Side-chain replacements in a nanobody against a YdhG-like protein

The site on this YdhG-like domain-containing protein from Bdellovibrio bacteriovorus poses a mixed chemical problem. Aromatic and aliphatic side chains, which favor burial, lie beside polar loops that need hydrogen-bond partners when water is displaced. All structures and binding effects here come from a prediction model and are presumably fair estimates, but none is measured.

Target: MSGKNAKVDAFIQSEKKWKEEVQLLRQIALDSGLSEDFKWSLPCYLHEDKNIAIIQNFKNSCALMFFQGSELKDSKKLLKSPGANSQSAKRFEFTSVADITKVKAAIRAYIKEAVKISEAEVKTQKKPAKMPALPAELKQALDKNKKLKAAFGKLTPGRQRLYLMHITSAKQAATRVSRVEKCIPRILQGLGLNDRP

Starting nanobody: QVQLQESGGGLVQAGGSLRLSCAASGSSISDADMTWYRQAPGKQREWVATMPDPRVIMYASSVEGRFTLSRDNAKNTVYLQMNSLKPEDTAVYYCNLFNSDGDYWGQGTQVTVSS

Co-folded model of the target and the binder:
Amino acid sequence: MSGKNAKVDAFIQSEKKWKEEVQLLRQIALDSGLSEDFKWSLPCYLHEDKNIAIIQNFKNSCALMFFQGSELKDSKKLLKSPGANSQSAKRFEFTSVADITKVKAAIRAYIKEAVKISEAEVKTQKKPAKMPALPAELKQALDKNKKLKAAFGKLTPGRQRLYLMHITSAKQAATRVSRVEKCIPRILQGLGLNDRP
Amino acid sequence: QVQLQESGGGLVQAGGSLRLSCAASGSSISDADMTWYRQAPGKQREWVATMPDPRVIMYASSVEGRFTLSRDNAKNTVYLQMNSLKPEDTAVYYCNLFNSDGDYWGQGTQVTVSS
């Protein structure tokens, strides 16, 4: 289809203060080749199913936020932090269509840069938590105890993953061993890390 | 079976603080979009805050600057620290876990802010 999302159409239709600003930002994002989705009740723009940018309206501004904004060069310092606890997201804050028009070329350039950053992250193949490597400490315990190995194998993939994450989050090997030892009774009972007995 | 358990709700006076917790079992939060929603009586469910990955946190405009979302992957738990609470923050707060396997919701925890 045209790449326009019907829920975004409805969002724009219902917008009373920033309608024209949202329409312009939408057009810039679509013209830059991004896919349109609707996430968290907001227009969200993607490249190959990865979040690139999102439009969010505030009382006094219309914002275009880049999910990996801290990795953009932003030499003219056009982006603002949305808050102290967000480490990578940064946003443009606009009060008019004219504000957007003034930086339209920068928005297009930042989208292109964000797409390249997103593609580079895919190529480095971040280890998804879907099936992390078995930590050596847990492997040793499983190899040593066949009942434990069988019980761990019967856990759902999600329960297995929770144990793996819990064990590997410890930076010291002694702590990882201690966590394995403490998890053994729960695993033998068929329980996940947070399951109630 | 994926389960989400919210806790930490209660009654608080305006200007006060609460910390909500959402403990997940059956699925890892580390590869999920973790989101808080809220619903006041007679109103539609409203997005509050989301963490689509560990480096990105987004807040609804009505709570930005007052609420803080965080996570503890080792405990498979997300937290919502709510400061400077207002009567309009009164709602049932729901935790949501979304990943490639599904879209999961908790039962909710009641937050009531009295004037």

Numbering is sequential along each chain, not by an antibody scheme. Target residues are marked as such, and all others are the nanobody's. Each mutant is compared with the parent, the best design up to that point.

Initially, CDR2 supplies much of the interface. Thr50, Pro52 and Met58 join framework Trp47 around target Trp40, while Arg55 forms salt bridges with target Glu71 and Glu121.

(1) Asp33→Phe in CDR1, Tyr59→Leu in CDR2 and Ser100→Glu in CDR3 are predicted to diminish binding greatly. In the parent, Asp33 grazes target Trp40, the Tyr59 backbone hydrogen-bonds to target Gln56, and Ser100 has no stable partner. The mutant cannot be placed reliably, so the cause is unresolved.

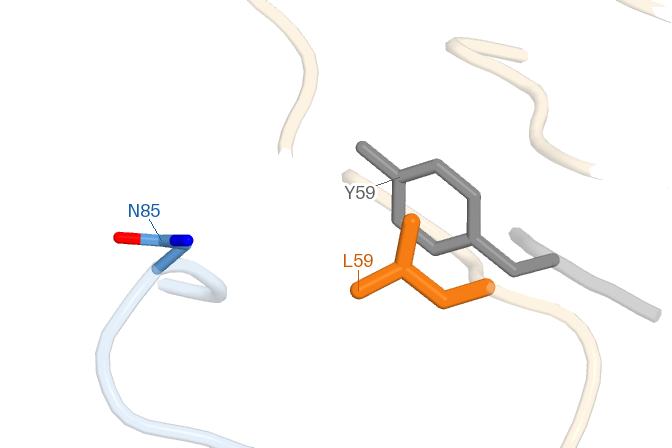
Tyr59→Leu near target Asn85, with the old side chain gray, the new one orange and target residues blue. Dashes in these pictures mark polar contacts in a single prediction; the text follows the consensus of the predictions, so the two can differ.

(2) With Pro52→Ala and Ile57→Val, both in CDR2, computed binding goes up. Ala52 stays against target Trp40 but gives up proline's contact with target Phe67. Position 57 trades packing on target Asn85 for a backbone hydrogen bond to target Ser86. Val56 also reaches target Ala89, although Arg55 loses a backbone bond to target Ser88. Smaller side chains may let the loop settle closer. This mutant becomes the parent.

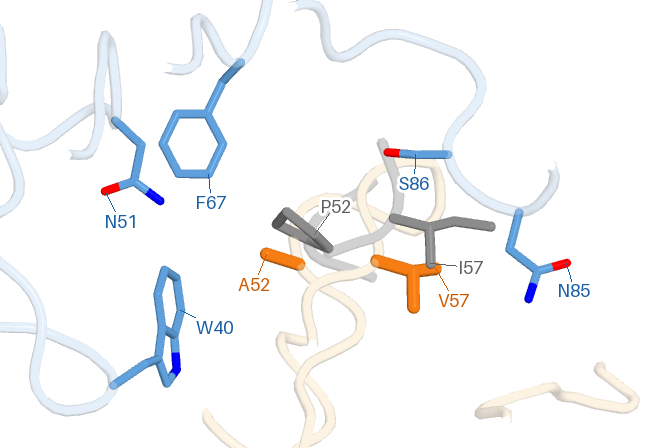
Pro52→Ala and Ile57→Val with target Trp40, Phe67, Asn85 and Ser86.

(3) Arg55→Val and Val56→Thr in CDR2 are expected to reduce affinity. Position 55 makes only glancing contact before and after. Val56 packs against target Met65, Phe67 and Ala89, whereas threonine keeps only Phe67 and hydrogen-bonds to target Ser88 as the nanobody shifts. A hydroxyl probably suits this nonpolar patch less well than a methyl.

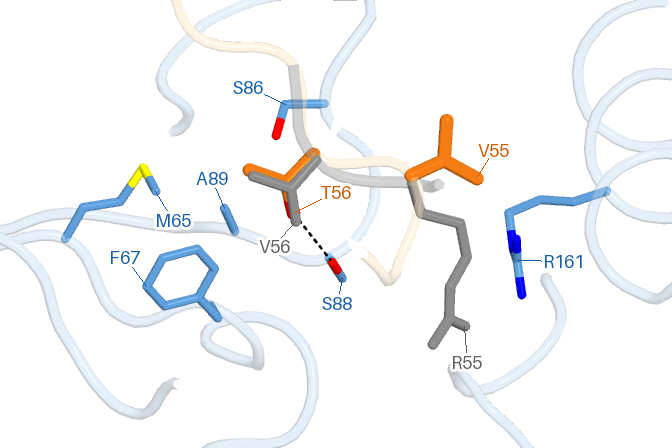
Val56→Thr and Arg55→Val with target Met65, Phe67, Ser88 and Ala89, the old binder overlaid on the new pose.

(4) Combining Thr50→Ile, Arg55→Met and Tyr59→His is expected to hurt badly. Ile50 still packs on target Trp40 but lacks threonine's hydrogen-bonding hydroxyl, and Thr35 and Met58 lose their contacts with that residue. His59 keeps the backbone bond to target Gln56 but drops tyrosine's bond to target Asn85. Gains such as Met55 packing on target Gln87 evidently do not compensate.

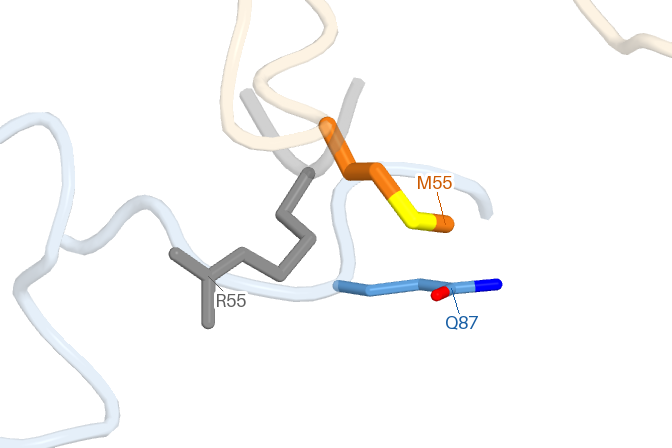
Arg55→Met beside target Gln87, the old binder overlaid on the new pose.

(5) Computed binding goes down steeply with Ser28→Phe and Asp33→Gly in CDR1, together with Thr50→Lys. No dependable complex emerges. Ser28 has no lasting contact in the parent, but Asp33 and Thr50 both lie against target Trp40. Removing one side chain and putting a long cation in place of the other plausibly spoils that fit.

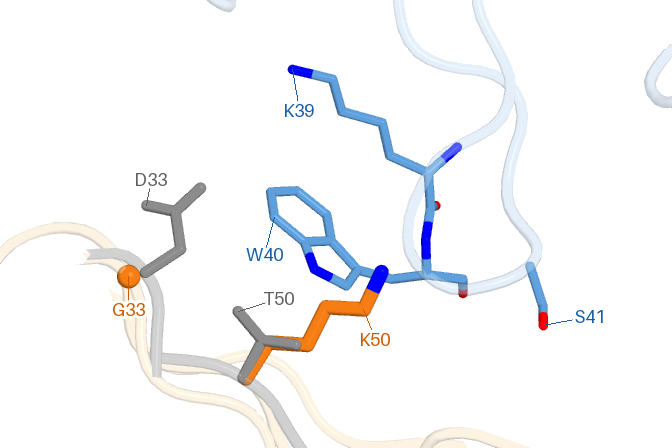
Thr50→Lys and Asp33→Gly, overlaid on the parent's pose, with target Lys39, Trp40 and Ser41.

(6) Thr50→Tyr, Arg55→Ser and Met58→Arg are predicted to diminish binding severely. The mutant's position on the target is uncertain. Tyrosine may be too large for the space beside target Trp40, and arginine would bring charge to where Met58 packs on target Trp40, Ile54 and Met65.

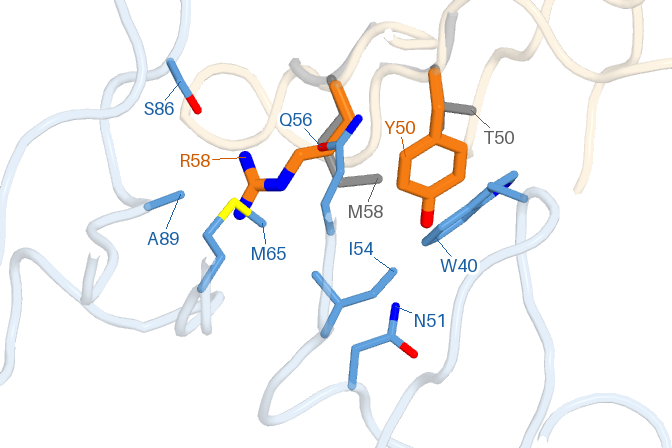
Met58→Arg and Thr50→Tyr, overlaid on the parent's pose, with target Trp40, Ile54 and Met65.

(7) Asp31→Glu in CDR1 and Val57→Thr leave computed binding about level. Neither acid at position 31 engages the target. Thr57 only brushes target Asn85 and Ser86, without valine's backbone bond, while Pro54 picks up target Gln68. These small changes may offset each other, and the parent is retained.

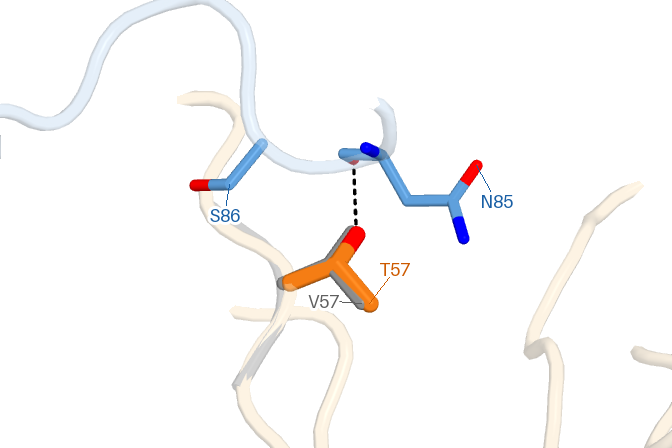
Val57→Thr near target Asn85 and Ser86, the old binder overlaid on the new pose.

(8) Asp101→Arg and Asp103→Asn in CDR3 are expected to have little effect on affinity. The nanobody shifts, but neither position holds a steady contact before or after, which may explain why the charge change is tolerated. Neither replacement is kept.

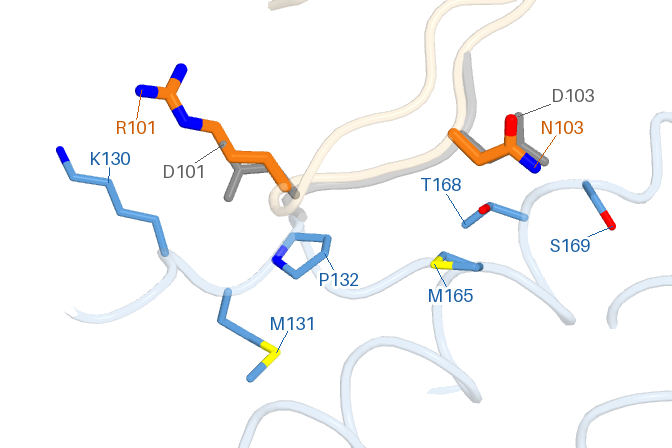
Asp101→Arg and Asp103→Asn with target Lys130, Met131, Pro132 and Met165, the old binder overlaid on the new pose.

(9) With Arg55→Ile, Val56→Phe and Met58→Phe, computed binding goes down. Phe56 adds target Phe66 to valine's partners, Phe58 keeps those of methionine, and Ile55 merely skims target Ser70. The contacts do not explain the loss, though the altered pose suggests that the rings are awkward to accommodate.

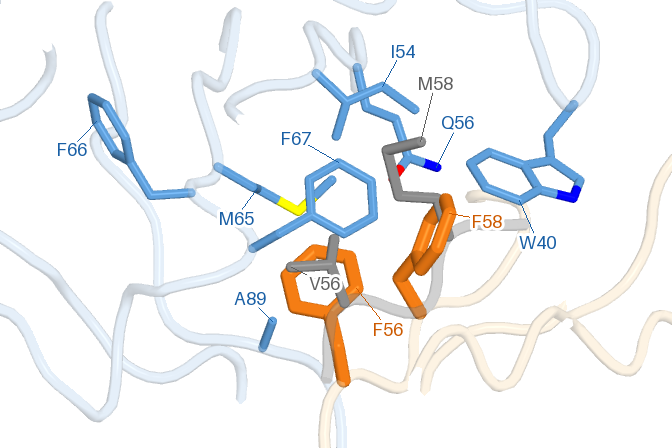
Val56→Phe and Met58→Phe with target Trp40, Ile54, Met65, Phe66 and Phe67.

(10) Ser28→Ala with Thr50→Asn is expected to reduce affinity markedly. Ala28 gains packing on target Arg161, and new hydrogen bonds appear elsewhere. However, Asn50 touches target Trp40 without threonine's hydrogen bond, and Asp33 and Thr35 lose their contacts with it. Polarity alone seems insufficient at position 50; threonine's compact shape may matter too.

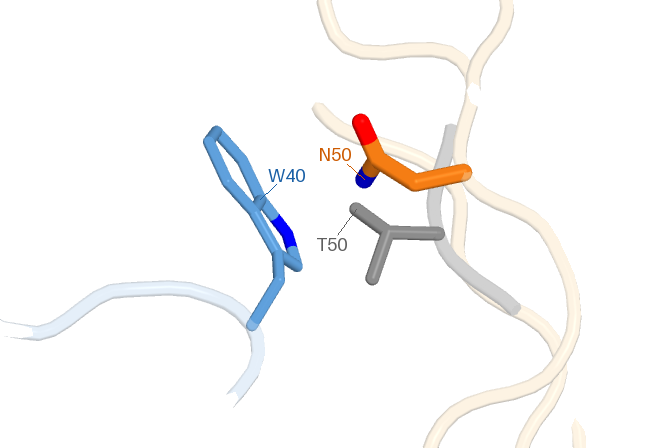
Thr50→Asn against target Trp40.

(11) Ser28→Glu and Met58→Ile are expected to hurt. Glu28, like serine, finds no stable partner. Ile58 retains methionine's packing and adds target Phe67, but Asp33 and Thr35 again disengage from target Trp40. That loss may explain the decline, though it cannot be assigned to either replacement.

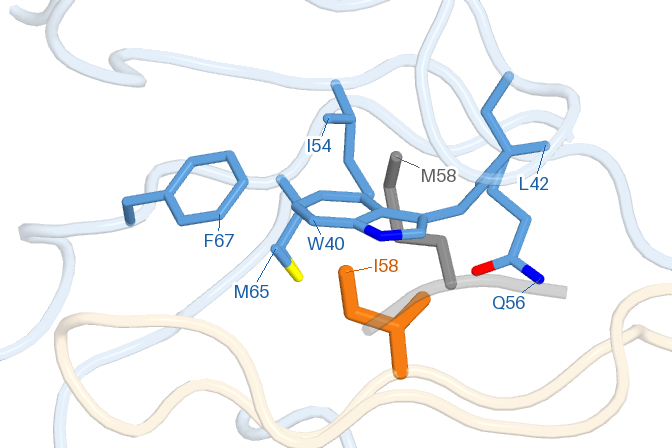
Met58→Ile with target Trp40, Leu42, Ile54, Met65 and Phe67.

(12) Computed binding goes down sharply with Arg55→Gly and Val57→Glu. Gly55, like arginine, hardly meets target Ser88, and Glu57 loses the backbone bond to target Ser86. Mutant 7 loses that bond without penalty, so added loop flexibility or the new charge is a likelier cause.

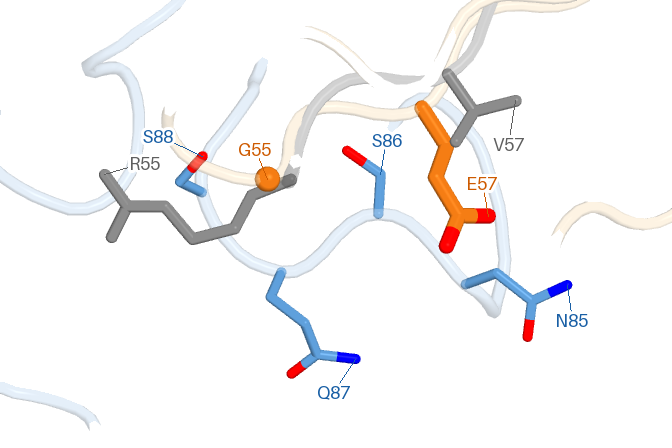
Arg55→Gly and Val57→Glu with target Asn85, Ser86, Gln87 and Ser88.

(13) Asp33→Leu and Met58→Glu are predicted to diminish binding drastically. No trustworthy pose results. Both original side chains pack on target Trp40, and a carboxylate at position 58 would probably be costly to bury against target Ile54 and Met65.

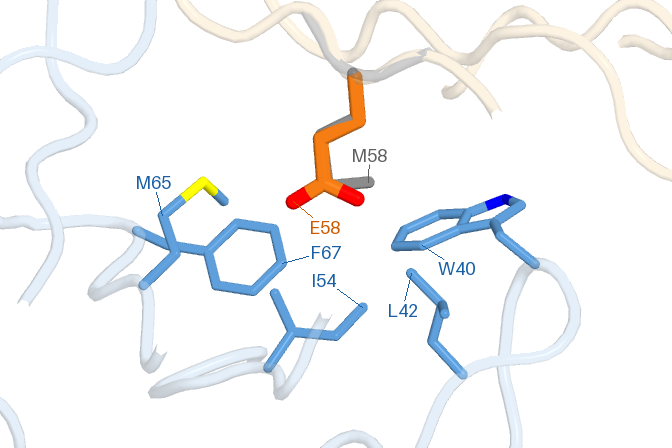
Met58→Glu, overlaid on the parent's pose, with target Trp40, Ile54, Met65 and Phe67.

(14) Ser30→Thr in CDR1, Thr50→Ile and Arg55→Lys are expected to reduce affinity greatly. Position 30 stays out of contact, and Lys55 gains a backbone bond to target Ser88. As in mutant 4, Ile50 lacks the hydrogen bond to target Trp40 and Met58 loses its packing there. The repetition points to Ile50, although both mutants also replace Arg55.

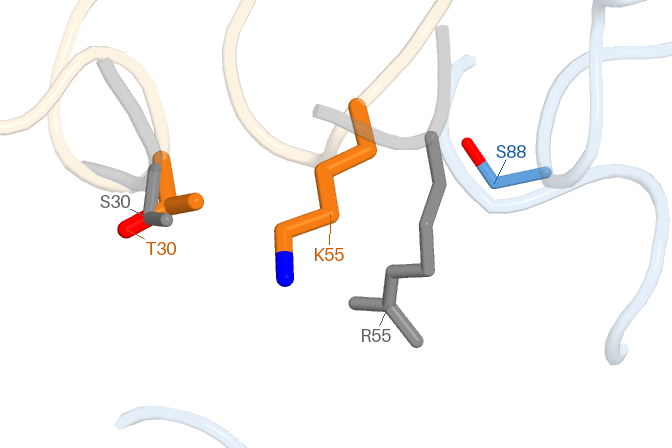
Arg55→Lys and Ser30→Thr with target Ser88, the old binder overlaid on the new pose.

(15) For Arg55→Leu with Val56→Thr, computed binding goes down. Leu55 gains packing on target Gln87, but Thr56 keeps only target Phe67, giving up target Met65 and Ala89. This echoes mutant 3 and suggests a need for nonpolar contact at position 56, though the absence of arginine could also contribute.

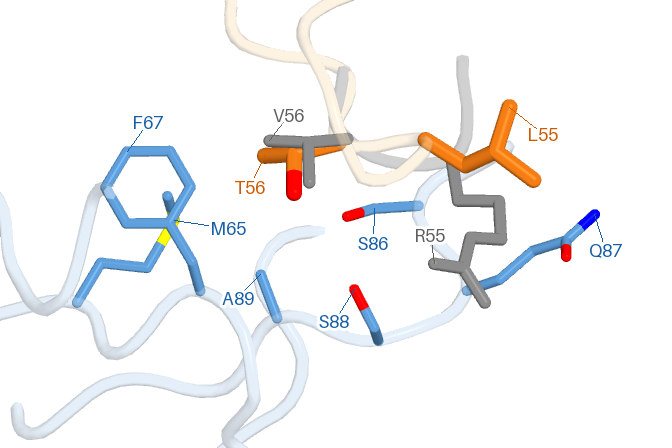
Val56→Thr and Arg55→Leu with target Met65, Phe67, Gln87 and Ala89, the old binder overlaid on the new pose.

(16) Asp33→Glu, Asp53→Asn in CDR2 and Asp103→Asn are predicted to boost binding. Glu33 preserves the packing on target Trp40 and adds a salt bridge to target Lys39 and a hydrogen bond to target Asn51. Positions 53 and 103 remain without steady partners. Glutamate's longer reach is a plausible explanation, though removing the other negative charges may contribute. This mutant is the new parent.

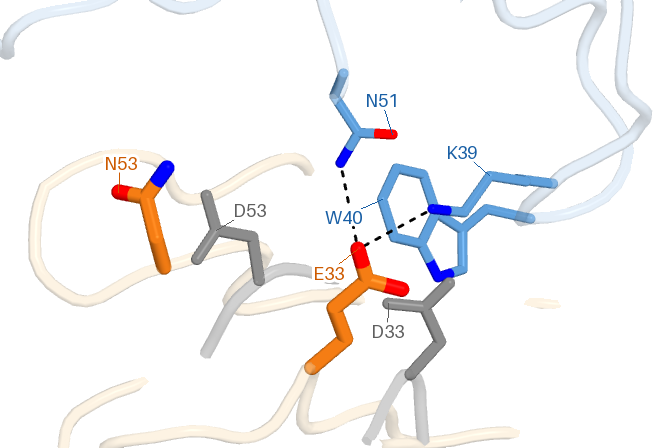
Asp33→Glu and Asp53→Asn with target Lys39, Trp40 and Asn51.

(17) Pro54→Asp in CDR2 with Met58→Ile is expected to enhance affinity. Asp54 lightly touches target Gln87, where proline had no stable contact, and Ile58 keeps methionine's partners, target Trp40, Ile54, Met65 and Phe67. As the nanobody shifts, Glu33 exchanges its bonds to target Lys39 and Asn51 for a hydrogen bond to target Trp40 and a salt bridge to target Arg196. Framework Tyr37 meets target Pro197, while Thr35 loses its bond to target Trp40. Since Ile58 also appears in mutant 11, its value probably depends on its surroundings. Both replacements are kept.

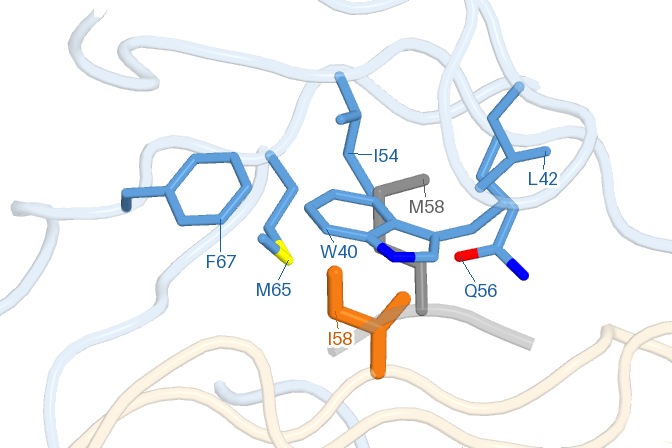
Met58→Ile with target Trp40, Leu42, Ile54, Met65 and Phe67.

Mutant 17 is the best design overall, with a confidently modelled interface and far stronger predicted binding than the start. It carries Asp33→Glu, Pro52→Ala, Asp53→Asn, Pro54→Asp, Ile57→Val, Met58→Ile and Asp103→Asn.

Final nanobody: QVQLQESGGGLVQAGGSLRLSCAASGSSISDAEMTWYRQAPGKQREWVATMANDRVVIYASSVEGRFTLSRDNAKNTVYLQMNSLKPEDTAVYYCNLFNSDGNYWGQGTQVTVSS

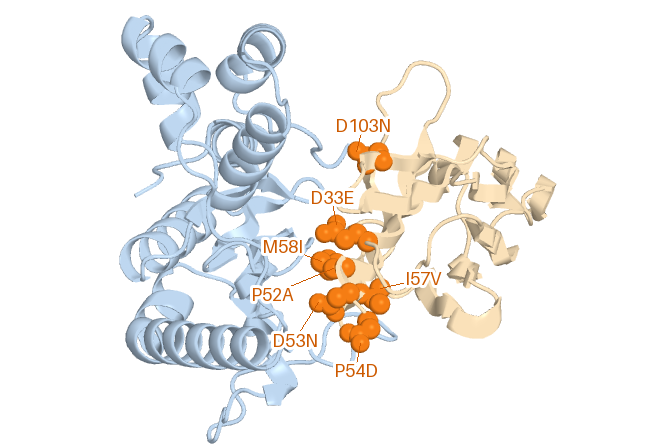
The final complex, with the target pale blue, the nanobody pale orange and the replaced side chains as orange spheres.

The predictions favor a close fit around target Trp40, provided by Glu33, Trp47, Thr50, a small residue at 52 and a nonpolar one at 58. Val56 and Ile58 cover the adjoining hydrophobic patch around target Phe67, while Val57 and Tyr59 hydrogen-bond to the target loop containing Ala84 and Ser86.

Around this core, the final model pairs Arg55 with target Glu71 and Glu121, Glu64 with target Arg91, and Glu33 with target Arg196. Phe98, Asn103 and Trp105 rest against the target's C-terminal tail.

The predictions disfavor replacing Thr50 or Arg55, putting threonine or phenylalanine at 56, placing charge at 57 or 58, and using glycine or a hydrophobic residue at 33. Each is tested only alongside other replacements, so these cautions remain inferences.